A helical minibinder against a bacterial DUF3644 protein

The surface that this binder covered was a largely helical stretch of a bacterial DUF3644 domain-containing protein, where aromatic and aliphatic side chains lay among a scattering of charges. The binder was a minibinder of 87 residues in three helices. The structures were all computed, and every effect on binding was a judgement drawn from a model's assessment of the interface, with nothing measured.

The target sequence: MEEKSIDFVNKLIGKSTEAFIMGLEIYNKPTIKYRVEGFSFFICNAWELMLKAHIIKLKGENAIYYKDSEIG

The starting binder: MSKKEKLRKKYKKDLKYYKEYLKNPVLSGDPEEDKLFLELHKDMIEHYEDMLSGNSSEKESMKMLIKIFNKMVKLLKIWKKELKKKQ

The predicted pose of the binder on its target:
């Protein structure tokens, strides 16, 4: 359980770093019409994962199970 | 439905959930961690509202996203230290 949480956090760091690098590349190329939306998509997904990790870390894995099944 | 409409639906759904969560958040009890977590949570709500309203410029939106990312890195460092203590 805690090993999964550590792996989850490390995965989030990797994804967040990739999103930041991509955002900087998009920011430096002002001709991209959807660069804000693209960067936002990566940041929003990373935050969703961080919130899940936060809840798992404090309340255990089962605390988020029901909400994940309702995402359409 | 277009990709733009799907993203807008995601923002609306996430915004509603995050606003409700802020009313009674799960907190660690560590004041440094909890302050940063709550700041991030509020910043994300503001970002979602900005994207839905369309009032923020591209530059303002990117600045906000970078601010959020920097806080996310800080919070992840705190979590990393906590997880090491349990090893």

In the starting model, the binder's first two helices gathered around target C44, W47 and L51, while the third ran from target V36 past F20 and M50 to I6. A script chose the swaps, and each candidate was compared with the parent sequence, meaning the best design up to that point.

The first candidate swapped S to K at position 28, and its rank was essentially unchanged. This binder loop residue rested against target L58 as either serine or lysine, so the longer, charged side chain apparently added little.

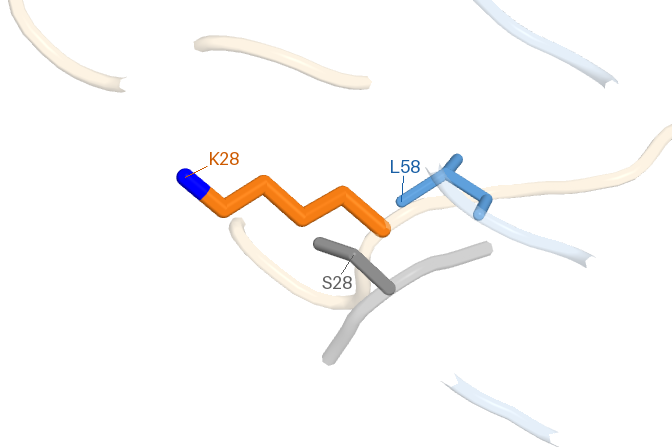
The swap of S to K at position 28 beside target L58, with the old side chain in gray, the new one in orange and target residues in blue. Dashes in these pictures mark polar contacts in a single prediction; a bond that most other predictions lack is treated as absent in the text.

F to M at position 37, in the second helix, also ranked level with the parent sequence. Phenylalanine had touched target W47, L51 and H54, and methionine kept W47 and H54. A flexible hydrophobic side chain seemed an adequate substitute for the ring.

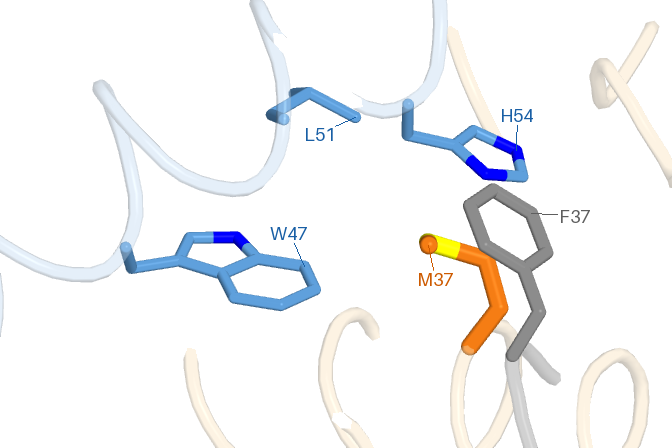
F to M at position 37, with target W47, L51 and H54.

Next came Y to M at position 11 with L to V at position 83, and the ranking barely moved. Position 11 gave up a hydrogen bond to target S40 and its packing on C44. Position 83, near the end of the third helix, stayed on target I6 and traded V9 for M1. The tyrosine's hydrogen bond therefore looked dispensable.

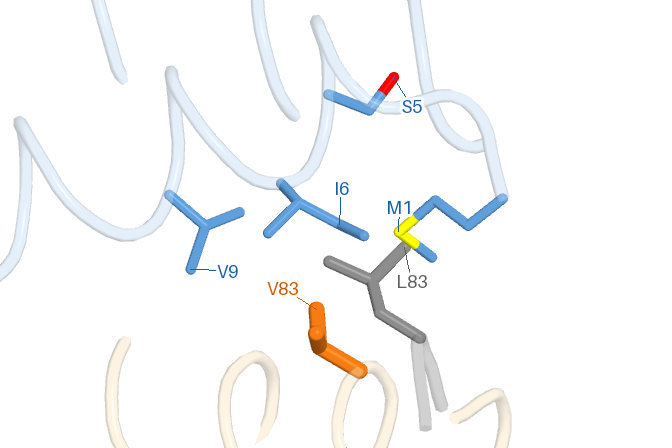
L to V at position 83, with target M1, S5, I6 and V9.

Swapping K to H at position 10 and K to Y at position 13 produced another tie. In the first helix, the salt bridge from position 10 to target E48 became a hydrogen bond, and position 13 lost its hold on target I71. None of the swaps so far was kept.

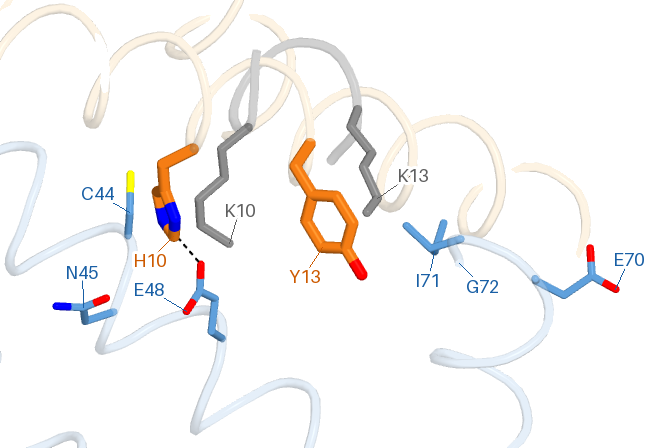
K to H at position 10 and K to Y at position 13, with target residues including E48 and I71.

W to F at position 79 ranked higher. In the third helix, tryptophan had lain against target M50, H54 and K57, and phenylalanine kept these while adding I13. Nearby, binder M72 reached target F20 and binder L75 reached W47, although binder E58 lost its salt bridge to target R35. The smaller ring probably fitted more comfortably between the target's helices. This lone swap earned the credit and entered the parent sequence.

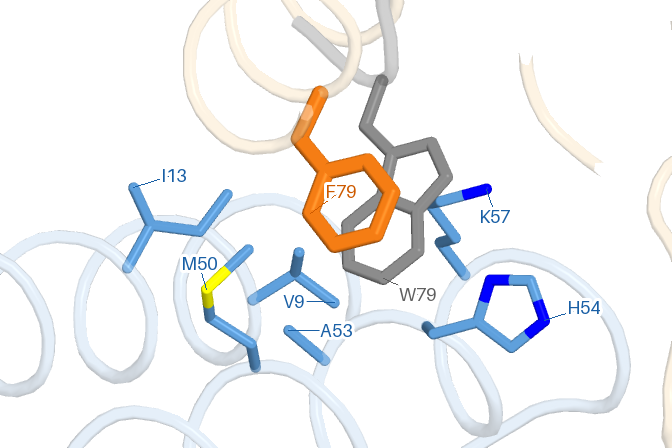
W to F at position 79, with target V9, I13, M50, A53, H54 and K57.

With Y to K at position 18 and K to R at position 80, the candidate ranked about the same and was set aside. Tyrosine had packed against target W47 and L51, whereas lysine only grazed W47 and E48. Arginine at position 80 stayed on target I13 and added a hydrogen bond to T17. A loss and a gain may have cancelled, or neither may have mattered much.

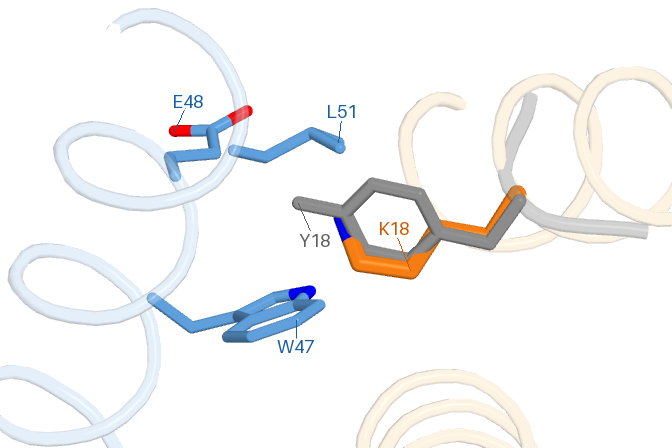
Y to K at position 18, with target W47, E48 and L51.

The pair E to Q at position 33 and E to W at position 82 ranked higher. Both glutamates, from the second and third helices, had formed salt bridges with target K57. Glutamine now scarcely reached that lysine, but tryptophan lay against it and against target I6 and V9, while binder F79 gained V9 and A53. Covering hydrophobic surface plausibly outweighed the lost charge pairs, which often contribute little when exposed to water. Both swaps were carried forward.

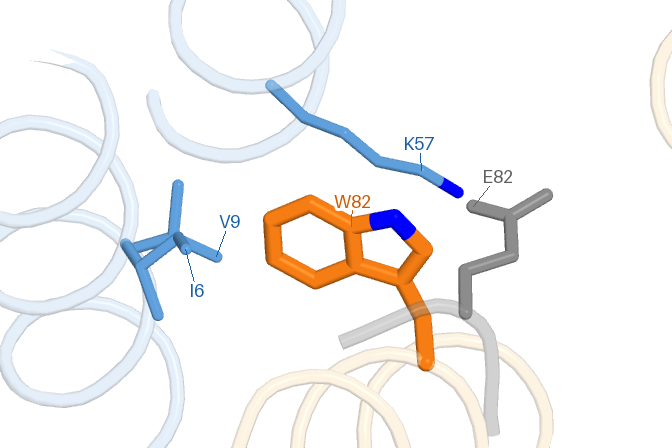
E to W at position 82, with target I6, V9 and K57.

H to F at position 47, together with M to K at position 62, ranked higher as well. In the second helix, histidine's hydrogen bond to target S40 gave way to a phenyl ring packed on S40 and C44, and binder Y11 and M51 also settled on C44. In the third helix, methionine had touched target Y27, R35, V36 and F39, of which lysine kept only Y27. Better nonpolar packing around C44 was a possible explanation, but the swaps were not separated, and both joined the parent sequence.

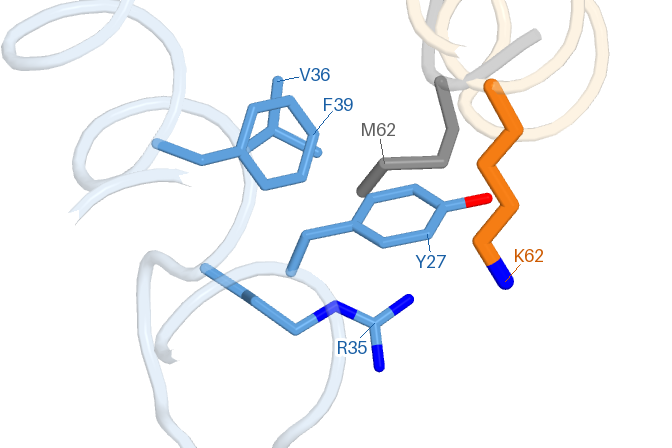
M to K at position 62, with target Y27, R35, V36 and F39.

V to I at position 26 left the rank where it was, and valine stayed. Either loop residue made a backbone hydrogen bond to target H54 and leaned on L58 and K59. Isoleucine's extra carbon reached target I55 without any evident benefit.

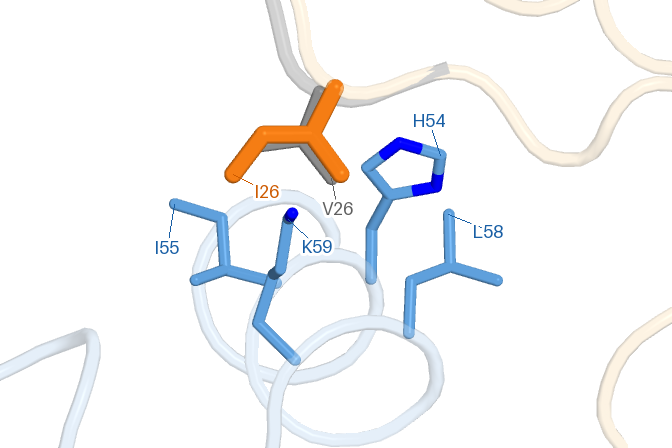
V to I at position 26, with target H54, I55, L58 and K59.

The next candidate took Q to E at position 33 and W to E at position 82, and it ranked lower. Both salt bridges to target K57 returned, but position 82 let go of I6 and V9, binder F79 lost V9 and A53, and binder V26 lost its hydrogen bond to H54. Undoing the earlier pair reinforced the idea that packing was worth more here than complementary charge.

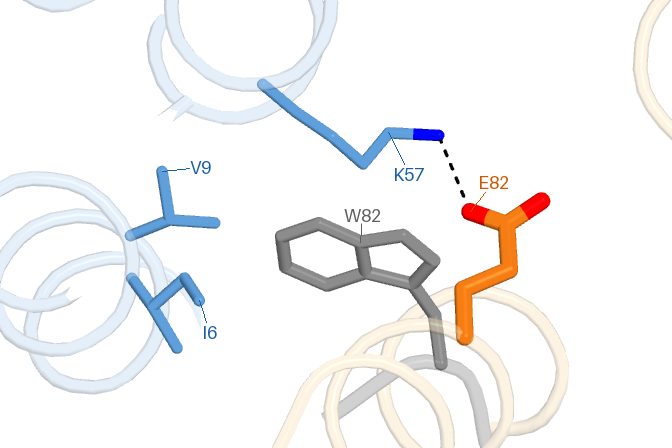
W to E at position 82, with target I6, V9 and K57.

Y to R at position 17 with Q to E at position 33 made no appreciable difference to the rank and was not adopted. Position 17, in the first helix, left target E70 for a salt bridge with E48, while binder K10 lost its own bridge to E48. Glutamate 33 paired with target K57 again. Since that glutamate was tolerated here, the preceding drop more likely came from position 82, though the arginine could have masked a cost.

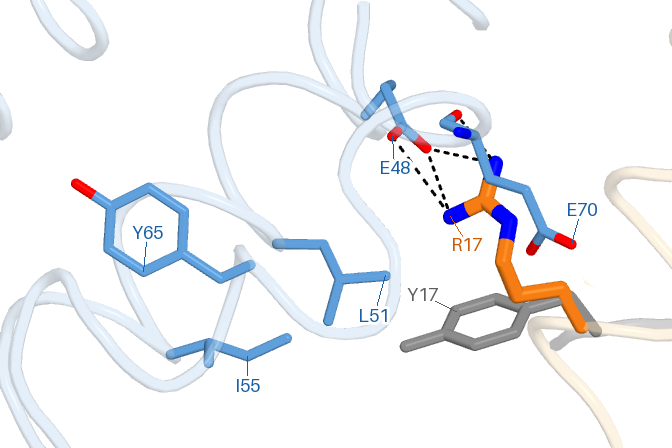
Y to R at position 17, with target residues including E48 and E70.

A candidate carrying L to F at position 27 and L to S at position 75 ranked far lower. The loop residue at 27 only brushed target L58 in either form, and position 75, in the third helix, still touched M50. These contacts did not explain the drop. Serine is small, polar and a poorer helix former than leucine, so it may have weakened the binder's own structure, but neither swap was tried alone.

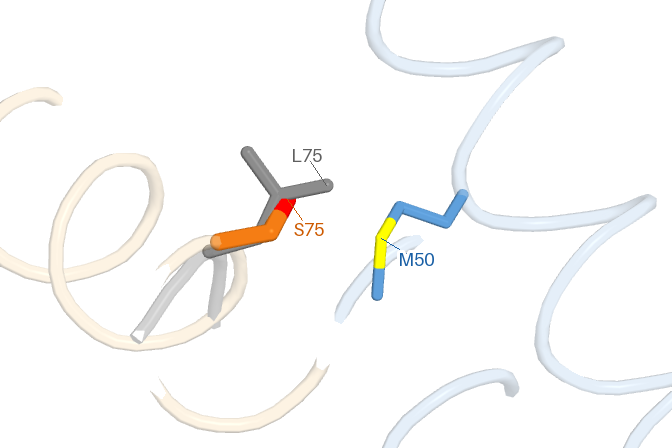
L to S at position 75, with target M50.

S to N at position 53 and W to E at position 82 together ranked far lower. Position 53, in the second helix, had no lasting contact with the target before or after. Glutamate 82 again exchanged packing on target I6 and V9 for a salt bridge to K57, and binder F79 again lost V9 and A53. That repetition pointed to the missing tryptophan, although asparagine might have added a cost within the binder.

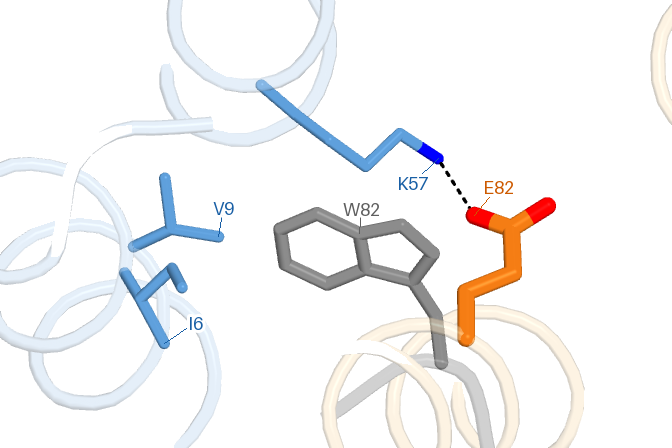
W to E at position 82, with target I6, V9 and K57.

For F to Y at position 47 with L to D at position 83, the rank was much lower. Tyrosine hydrogen bonded to target S40, as histidine once had, and gave up the packing on C44. Leucine 83 had by now settled on target N10 and I13, whereas aspartate hydrogen bonded to N10 and left I13, which binder L76 also lost. Either swap could have been responsible, since each traded nonpolar contact for a polar one.

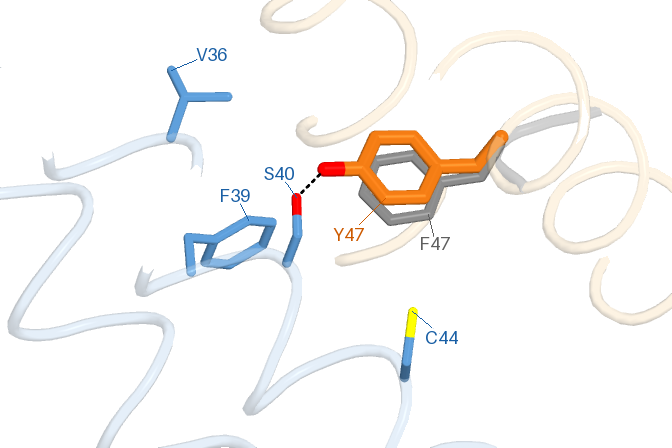
F to Y at position 47, with target V36, F39, S40 and C44.

M to D at position 44 combined with F to L at position 79 also ranked far below the parent sequence. Methionine, in the second helix, had covered target I43, C44 and W47. Aspartate kept only W47, with a hydrogen bond, and burying a charge in such surroundings is usually costly. Leucine 79 held target I13 and H54 but lost V9, A53 and K57, so the damage could have come from either site.

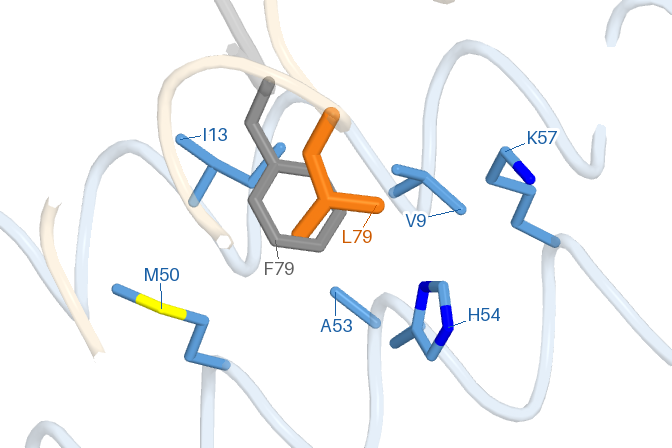
F to L at position 79, with target V9, I13, M50, A53, H54 and K57.

Swapping F to Y at both position 69 and position 79 gave a lower rank. In the third helix, position 69 kept target F20 and L24 but lost Y27 and I43. Position 79 gained a hydrogen bond to target H54 and lost V9 and A53. At least one of these sites seemed to accommodate a hydroxyl poorly.

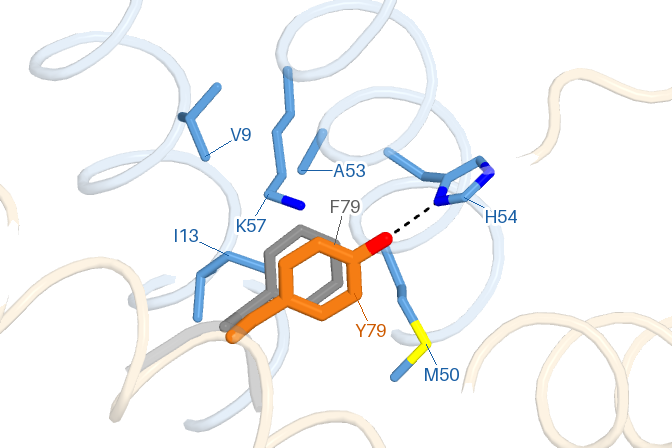
F to Y at position 79, with target V9, I13, M50, A53, H54 and K57.

Y to Q at position 17 with W to K at position 82 ranked much lower. Glutamine lost touch with target E70, and lysine left I6 and V9, barely reaching the like-charged K57. Farther along the helix, binder F69 lost target Y27 and I43. Because position 17 had changed before without a penalty, position 82 was the likelier cause.

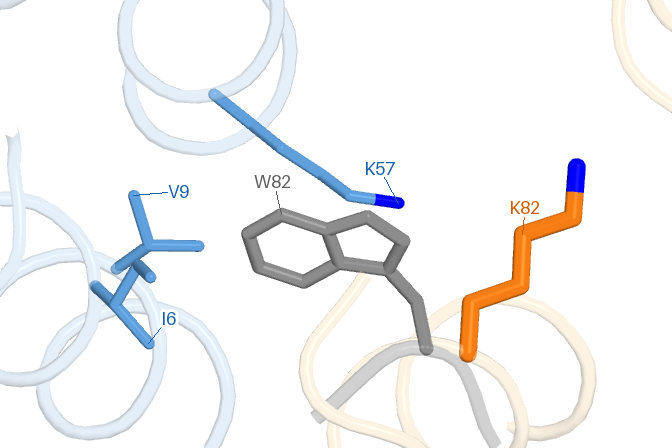
W to K at position 82, with target I6, V9 and K57.

The best design was therefore the one that combined E to Q at position 33, H to F at position 47, M to K at position 62, W to F at position 79 and E to W at position 82. It ranked far higher than the start, and its interface was predicted with confidence.

The final binder: MSKKEKLRKKYKKDLKYYKEYLKNPVLSGDPEQDKLFLELHKDMIEFYEDMLSGNSSEKESKKMLIKIFNKMVKLLKIFKKWLKKKQ

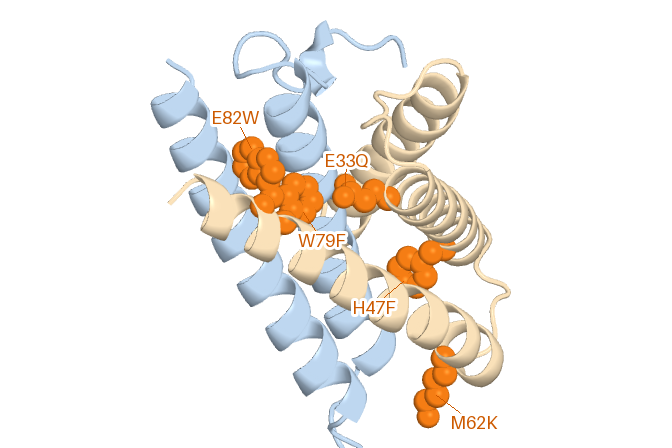
The final complex, with the target in pale blue, the binder in pale orange and the side chains that differ from the start as orange spheres.

What the predictions favored against this target was close hydrophobic packing. The clearest case was phenylalanine at binder position 79, set among target V9, I13, A53, H54 and K57. It outranked tryptophan directly, and candidates with leucine or tyrosine there ranked lower. Beside it, the evidence from paired swaps favored tryptophan at 82, covering target I6 and V9, over either charge.

Around target S40, I43, C44 and W47, the preferred designs had methionine at binder position 44 and phenylalanine at 47. They also kept phenylalanine at 69 against target F20 and leucines at 75 and 83, although these preferences all rested on paired swaps. Conservative changes at 26 and 37, valine at 83, lysine at 28 and several changes along the first helix were tolerated without gain. The move to avoid, as far as the predictions went, was giving up well-fitted hydrophobic side chains in the second and third helices for polar or charged ones, even when a new hydrogen bond or salt bridge came with the trade.